# Designing a minibinder for a ParB/Sulfiredoxin domain-containing protein

The target is a ParB/Sulfiredoxin domain-containing protein from Berkelbacteria bacterium.

Target sequence: MRLIVQQDGWEVTMEQEQRPDDRREQVETTNLAGRVYEIRALQPIADRLPTEHVPVSQLQEAVGKGNTYWFDRNGRDLGPYQLLVDWETAIKNPASADHIATINRADLTRPIWIYQDGTVFDGIHRLTRAVRDDVKQIPIKRFAKSDLPKTS

Starting binder: MTYSPELLREARAVLSRVKREFRGVVLKAEITRARGGMLQLLIIDAENWQHATIRAAGPNEARVKFRGRPFPLPVTPEGARRLREAVLAAL

Predicted starting complex, target first:
């Protein structure tokens, strides 16, 4: 059953406001080298790759100033550097609260995913926690180009 | 470690309204979960190259990361169509 109401230049279907087309299964994704991949497609591949342990210092650039991977609650650019540079201030800012909570709960035993060119494309919250806590070594999975699924 | 259902519902509603204006073009507009669990709308071409990311910034506000820059975007049919045309022009 459908009721159509005009609101702010949209035709608003009462049923549609409460049932978005794809709300049921929002697939988790990552961007690698400009292309989007589904985490669920990558996970079995990662599981077969050997786990390496590397110094966190090798990945320090991934948490650098220019790497604003996230948005805060207000939709503004946010990245690990903006939190790490002044953690005490960051934890008091409600706009960052979701990313702070994710970093606090990060499981550092789960390997971080790195592409063959050095790009970190999964595990940025885990890496951020590792840097905050001065963790020296972390587990990683290293993907070669040949490991990636075809895009179509 | 999930966002509240209310916040996710609000974000989904905003993103769905923007997504509608990308029907029938060569671009795919897909609502996905970003790492960290919040919803985002990705504008992707047929080869899965990502061209834009949209996040809700309130019940009638969205931000676009396009060419590396976020900015507020009115959540209206006109605003969404202007974004669509900007992305298409940048292909």

All structures and binding effects here are predicted by computation, and none has been measured.

## The binder's strands and neighbouring loops

What happens when the binder's Leu42 goes to Lys and Arg55 to Leu?

Result: The pair is expected to hurt badly. Leu42, on strand 2, rests against the target's Val36, and Arg55, on strand 3, against its Phe71, but the variant has no reliable docking position. A charge beside nonpolar Val36 may be costly, though either substitution could be responsible.

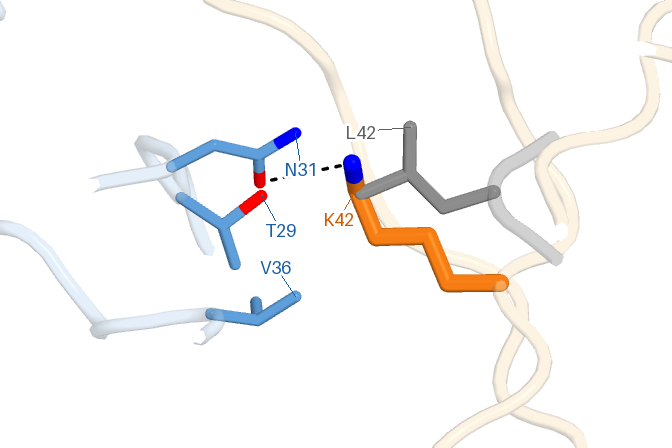
Leu42 to Lys near the target's Thr29, Asn31 and Val36, with the old side chain gray, the new one orange and target residues blue. Each close-up shows one of several predicted models, with close polar atoms joined by dashes; the discussion ignores those that don't recur across predictions.

How does the binder fare with Gln50 to Arg and Lys65 to Arg?

Result: The prediction is that they hurt greatly, leaving the binding mode uncertain. In the starting design, Gln50 hydrogen-bonds to the target's Asn31 and Gly34 and leans on Val36, while Lys65 meets its Phe71 and forms a salt bridge with Asp77. Arginine's bulkier tip may fit one of these sites poorly.

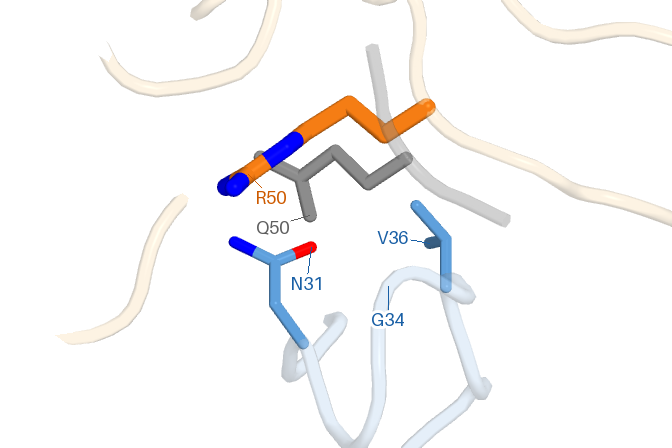
Gln50 to Arg beside the target's Asn31, Gly34 and Val36.

What about Ile31 to Leu, on strand 1, with Arg55 to Glu?

Result: This variant is expected to hurt. Position 31 only grazes the target either way, and Glu55 still lies against the target's Phe71. The contacts explain little, although the reversed charge may be unwelcome near the target's Asp77.

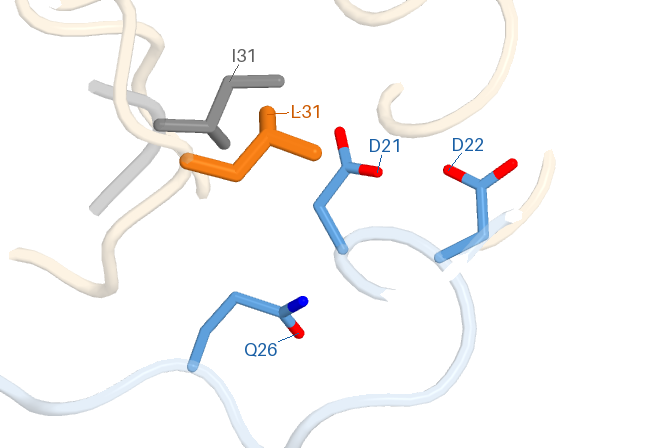
Ile31 to Leu with the target's Asp21, Asp22 and Gln26.

## Around the target's Trp10 and Val36

Suppose the binder's Ala34 goes to Lys and Pro77 to Trp. What follows?

Result: Together they are expected to hurt. Pro77, in helix 2, nestles against the target's Gly9 and Trp10, whereas tryptophan finds no lasting contact. Lys34, like the alanine, only brushes the target. Proline's compact ring plausibly suits a spot that the larger ring cannot use.

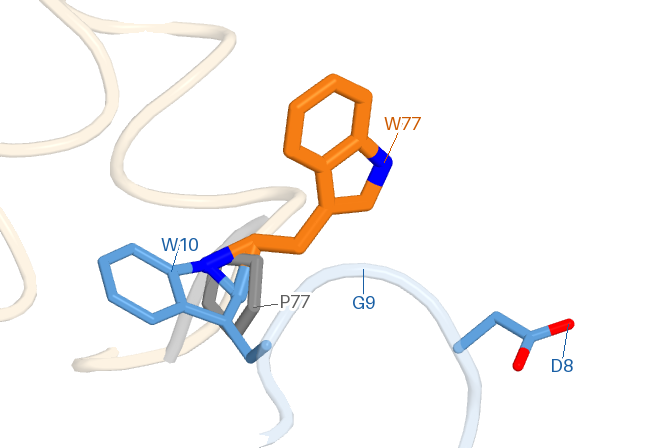
Pro77 to Trp near the target's Asp8, Gly9 and Trp10.

What comes of Leu42 to Trp together with Val75 to Ile?

Result: The pair is expected to hurt severely, and the binder cannot be placed reliably. Val75 only skims the target's Trp10, while Leu42 sits directly on its Val36. Crowding by tryptophan is therefore the likelier cause, though this remains an inference.

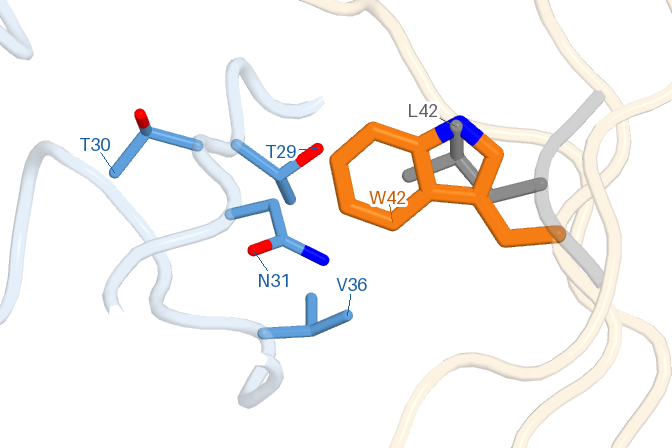
Leu42 to Trp among the target's Thr29, Thr30, Asn31 and Val36.

How do Trp49 to Asp and Pro70 to Gln affect the binder?

Result: They are expected to hurt a great deal, with no dependable complex emerging. The loop residue Trp49 covers the target's Gly34 and Arg35, a surface that a short aspartate could hardly match. Pro70 has no regular target contact, but replacing it could affect the fold.

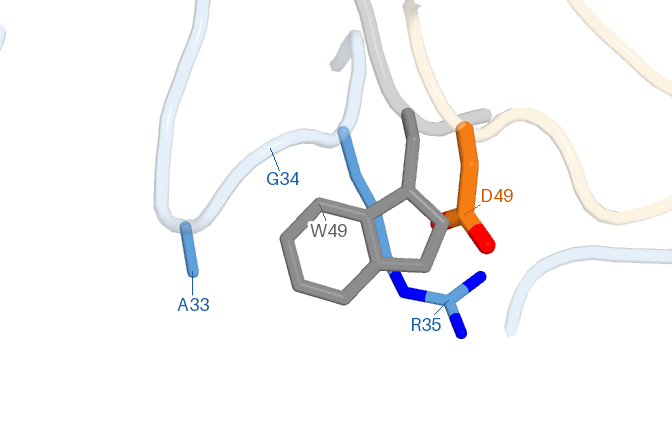
Trp49 to Asp beside the target's Ala33, Gly34 and Arg35.

Now take Gln50 to His and Arg55 to Lys. What changes?

Result: Predicted binding stays about level, so neither is kept. His50 loses the hydrogen bond to the target's Asn31 but retains the backbone bond to Gly34 and the contact with Val36. Lys55 stays positive and still meets the target's Phe71. The binder's Asn48 adds a hydrogen bond to the Val36 backbone, perhaps offsetting the loss.

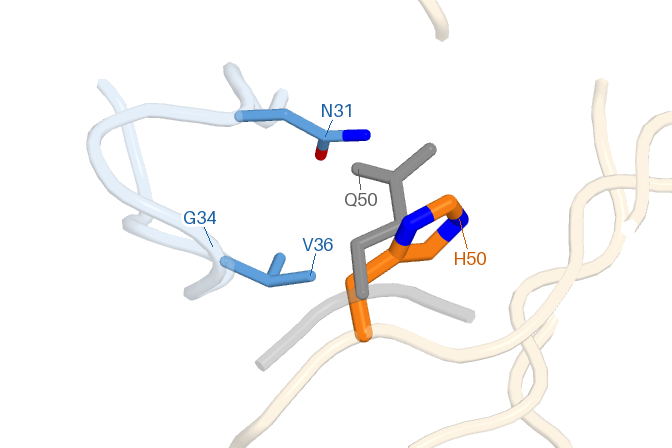
Gln50 to His with the target's Asn31, Gly34 and Val36.

What is the effect of Ile31 to Ala with Thr76 to Trp?

Result: This combination is expected to hurt badly, and the docking becomes uncertain. The original residues make only glancing contacts, Ile31 with the target's Gln26 and Thr76 with its Trp10. Those hardly explain the loss, which might instead reflect disturbed packing within the binder.

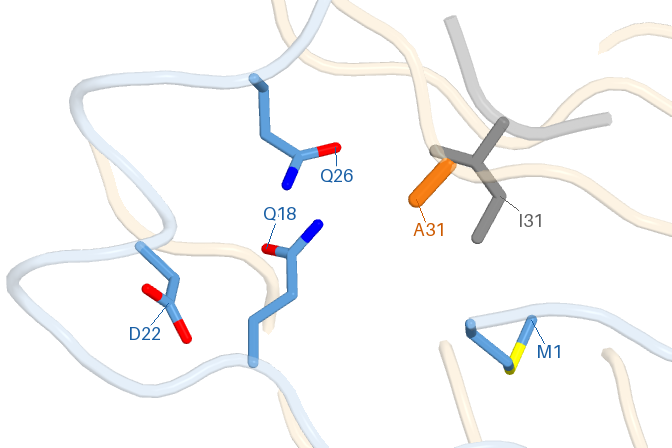
Ile31 to Ala with the target's Met1, Gln18, Asp22 and Gln26.

What if Ile44 goes to Leu, Trp49 to Glu and Arg55 to His?

Result: The three are expected to hurt. Leu44 keeps the contact with the target's Val36, and His55 the one with Phe71, but Glu49 scarcely reaches the Gly34 and Arg35 that tryptophan covers. Both acidic replacements at 49 belong to losing variants, suggesting that a broad ring serves better than a charge opposite to the target's arginine.

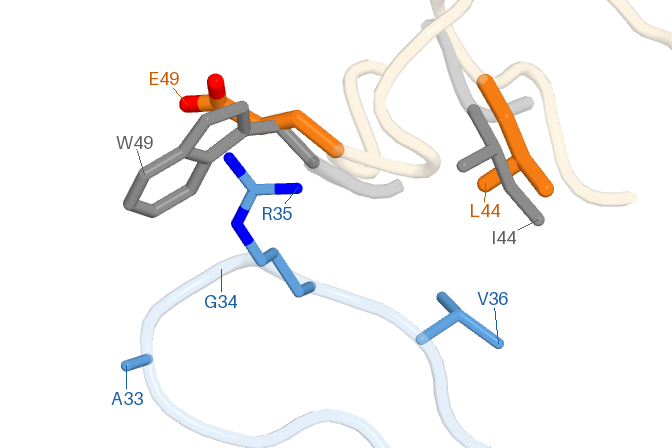
Trp49 to Glu and Ile44 to Leu along the target's Ala33, Gly34, Arg35 and Val36.

## The target's stretch from Arg24 to Val36

Where do Thr32 to Asn and Gln50 to Glu take the binder?

Result: They are expected to help, and this variant becomes the running best. Glu50, nearly the same shape as glutamine, preserves the contacts with the target's Asn31, Gly34 and Val36. Asn32 gives up threonine's hydrogen bond to the target's Thr29 and lightly touches several residues. Meanwhile, the binder's Arg33 gains a hydrogen bond to the target's Glu25 backbone, and its Thr2 meets Asp98. Strand 1 may settle more comfortably, but neither substitution can be credited alone.

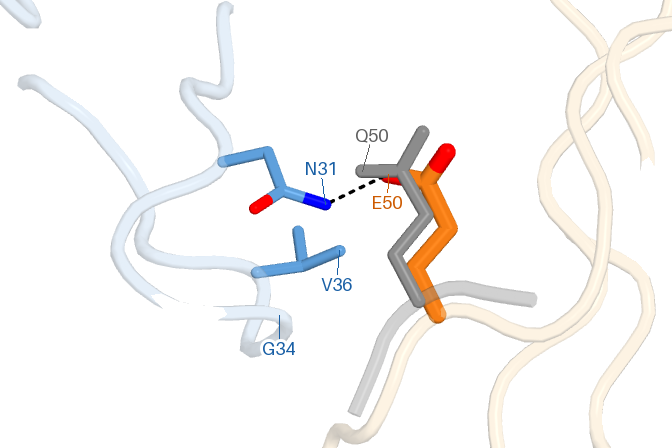
Gln50 to Glu beside the target's Asn31, Gly34 and Val36.

On that new background, what do Met1 to Pro, Leu7 to Tyr and Arg35 to Ala do?

Result: This set is expected to help, and all three enter the running best. The binder's Arg35 forms salt bridges with the target's Glu28 and Asp122, but also lies near its Arg110 and Arg126. Alanine sheds both the attraction and the repulsion. Tyr7 begins to brush the target's Phe71 and Arg73, while position 1 stays out of contact. The binder's Arg33 gains a backbone hydrogen bond with the target's Thr29, and Met38 reaches Phe71, so removing the long arginine may let the surfaces fit more closely.

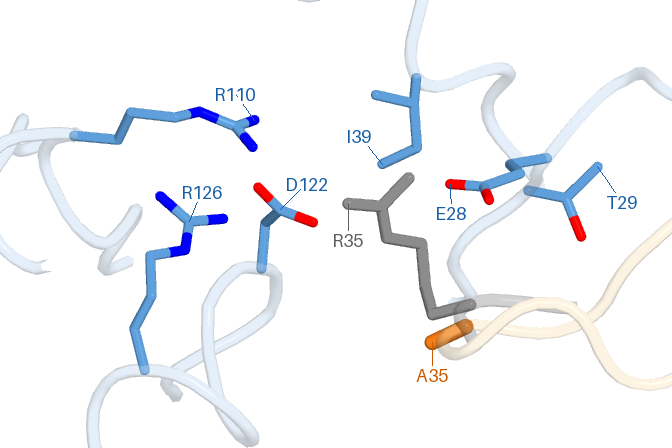
Binder Arg35 to Ala with the target's Glu28, Thr29, Ile39, Arg110, Asp122 and Arg126.

What happens with Thr2 to Arg, Val26 to Pro and Asn32 back to Thr?

Result: The variant is expected to hurt. Arg2 loses threonine's contact with the target's Asp98 despite their opposite charges, and position 26 stays clear of the target. Thr32 recovers its hydrogen bond to the target's Thr29, but the binder's Arg33 loses a backbone bond there and its contact with Val27. One restored bond may come at a neighbour's expense.

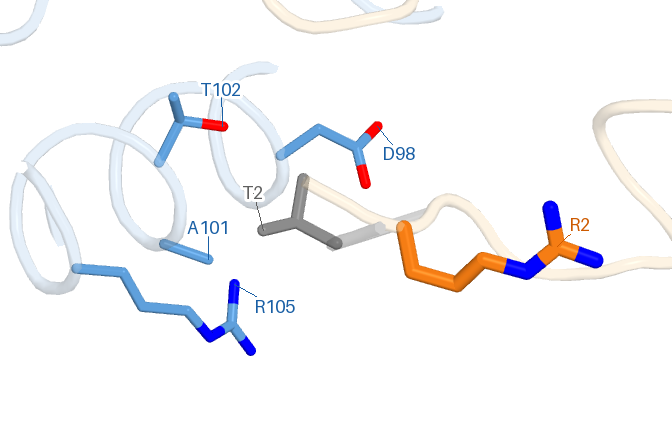
Thr2 to Arg near the target's Asp98, Ala101, Thr102 and Arg105.

## The Phe71 region and the Val36 patch

How does the binder respond to Ile31 to His and Ala57 to Leu?

Result: These are expected to hurt greatly. Leu57 reaches the target's Phe71, where alanine only skims Asn74 and Gly75, and His31 loses isoleucine's faint contacts. The whole binder shifts, separating its Tyr3, Arg17 and Arg33 from the target's Asp98, Trp10 and Val27, respectively. The larger side chain at 57 may push it out of place.

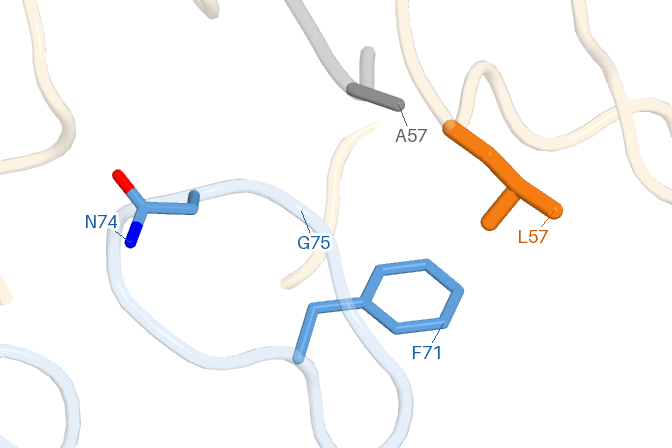
Ala57 to Leu beside the target's Phe71, Asn74 and Gly75.

What about Leu42 to Tyr, paired with Glu47 to Gln?

Result: The pair is expected to hurt severely. Tyr42 keeps the contact with the target's Val36 and hydrogen-bonds to Thr29, while position 47 remains marginal. However, the binder's Gln40 loses its own bond to Thr29, Glu30 its salt bridge with the target's Arg24, and Arg33 its contact with Val27. As with tryptophan, a large ring at 42 may disturb its neighbours.

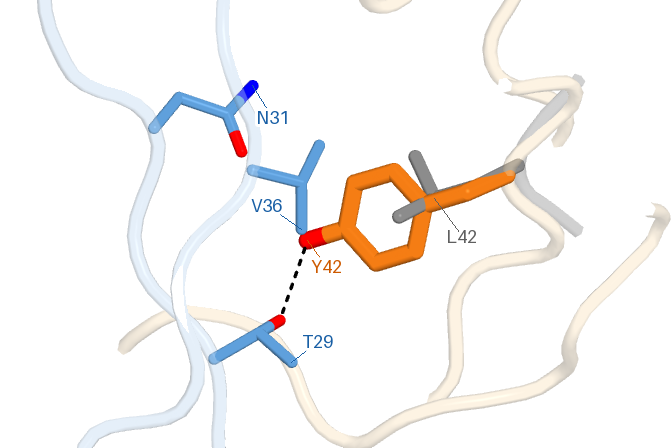
Leu42 to Tyr with the target's Thr29, Asn31 and Val36.

## The binder's N-terminal region and nearby strands

What follows from Tyr3 to Phe and Glu21 to Asn?

Result: They are expected to help, and both join the running best. Phe3 lies against the target's Asp98 as tyrosine does, so the hydroxyl seems dispensable. Asn21, in helix 1, still grazes the target's Trp10 and now also Glu11, where removing a negative charge may ease repulsion. The binder's Glu47 also gains a backbone hydrogen bond with the target's Arg35.

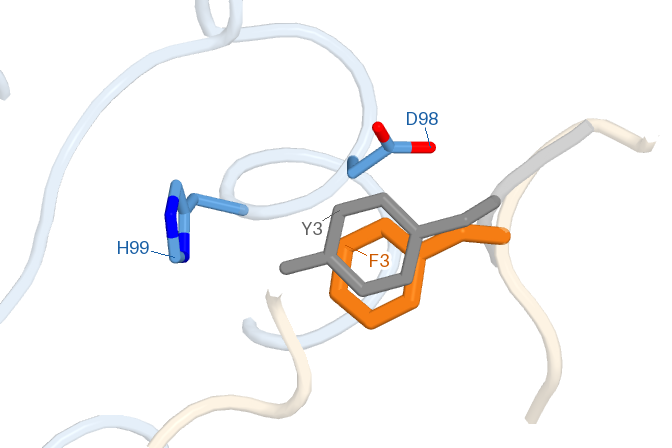
Tyr3 to Phe near the target's Asp98 and His99.

Suppose Tyr7 goes to Ala and Ala57 to Asn. How does that compare?

Result: The variant is expected to hurt. Tyr7 now rests against the target's Arg73, and alanine keeps that contact, though it has much less surface to offer. Asn57 presses on the target's Gly75, which alanine only brushes. The contacts give no clear cause, but both enlargements at 57 occur in losing variants, hinting at limited room.

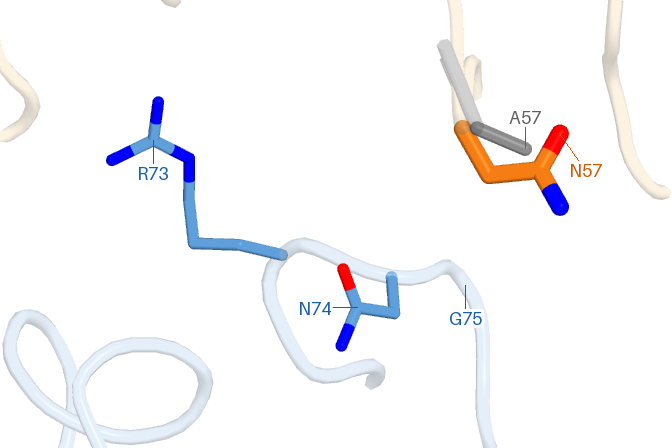
Ala57 to Asn beside the target's Arg73, Asn74 and Gly75.

What do Arg23 to Lys and Glu30 to Gln do?

Result: They are expected to make little difference and are not carried forward. Lys23 loses the contact with the target's Thr13, and Gln30 the salt bridge with its Arg24. The binder's Arg33 and Ala35 also lose backbone bonds with the target's Thr29. New links may compensate, including a salt bridge from the binder's Lys19 to the target's Asp21 and a backbone bond from Arg33 to the target's Glu25.

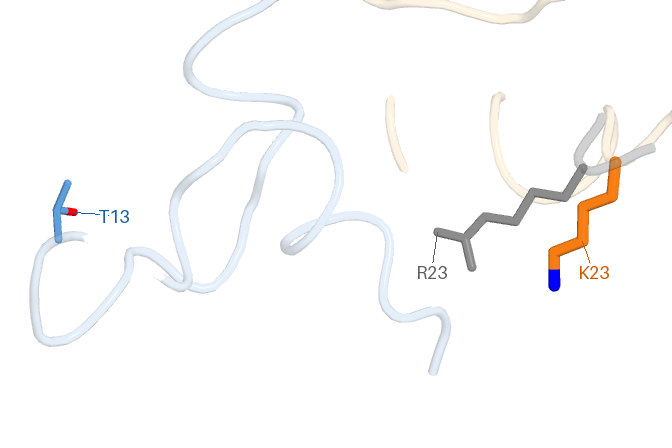
Arg23 to Lys near the target's Thr13.

How does the binder fare with Phe3 to Leu, Arg17 to Tyr and Asn32 to Gln?

Result: Together they are expected to hurt badly. Leu3 still meets the target's Asp98, but Tyr17 loses arginine's contact with Trp10, plausibly a favorable pairing of a positive charge with an aromatic ring. Gln32 hydrogen-bonds to the target's Thr29, while the binder's Arg33 loses contacts with Glu25 and Val27. As with threonine, that bond from position 32 accompanies a poorer hold by its neighbour.

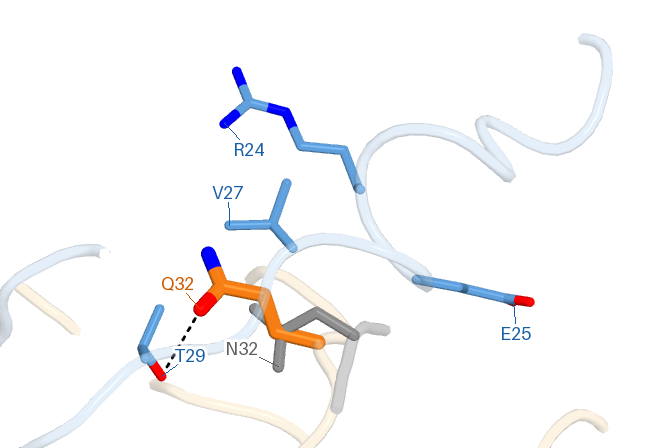
Asn32 to Gln with the target's Arg24, Glu25, Val27 and Thr29.

## What this target wants from a binder

The overall best carries Met1 to Pro, Tyr3 to Phe, Leu7 to Tyr, Glu21 to Asn, Thr32 to Asn, Arg35 to Ala and Gln50 to Glu. It is predicted to bind far better than the starting design, with a confidently modelled interface.

Final binder: PTFSPEYLREARAVLSRVKRNFRGVVLKAEINRAAGGMLQLLIIDAENWEHATIRAAGPNEARVKFRGRPFPLPVTPEGARRLREAVLAAL

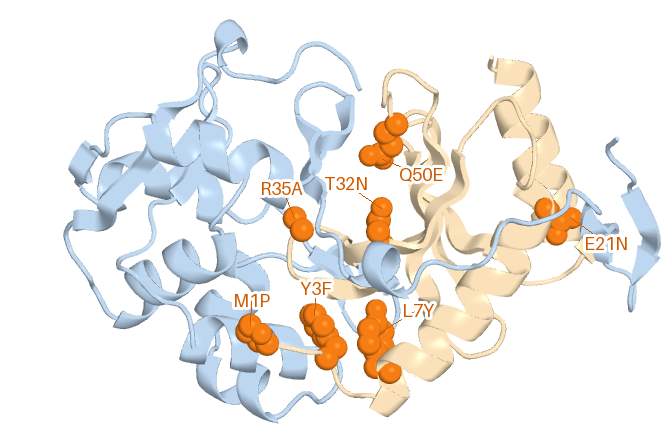
The whole final complex, with the target pale blue, the binder pale orange and side chains that differ from the start as orange spheres.

The predictions favor backbone pairing in two places: the binder's Arg33 and Ala35 with the target's Val27 and Thr29, and its Asn48 and Glu50 with the target's Val36 and Gly34. Around these, they favor asparagine at binder position 32, a small residue at 35, medium aliphatic side chains at 42 and 44 against Val36, tryptophan at 49, and glutamate at 50 reaching Asn31.

At the target's Phe71 region, they favor the binder's Met38, a long positive side chain at 55 near Asp77, and alanine at 57. Aromatic residues at binder positions 3 and 7 meet the target's Asp98 and Arg73, while the binder's Arg17 and Pro77 hold against its Trp10.

The predictions argue against lysine or large rings at binder position 42, acids at 49, arginine at 50, more bulk at 57 or 77, and replacing Ile31. Because every variant combines substitutions, these preferences are inferences. Across them, an added contact is worth having only if the surrounding interface stays well seated.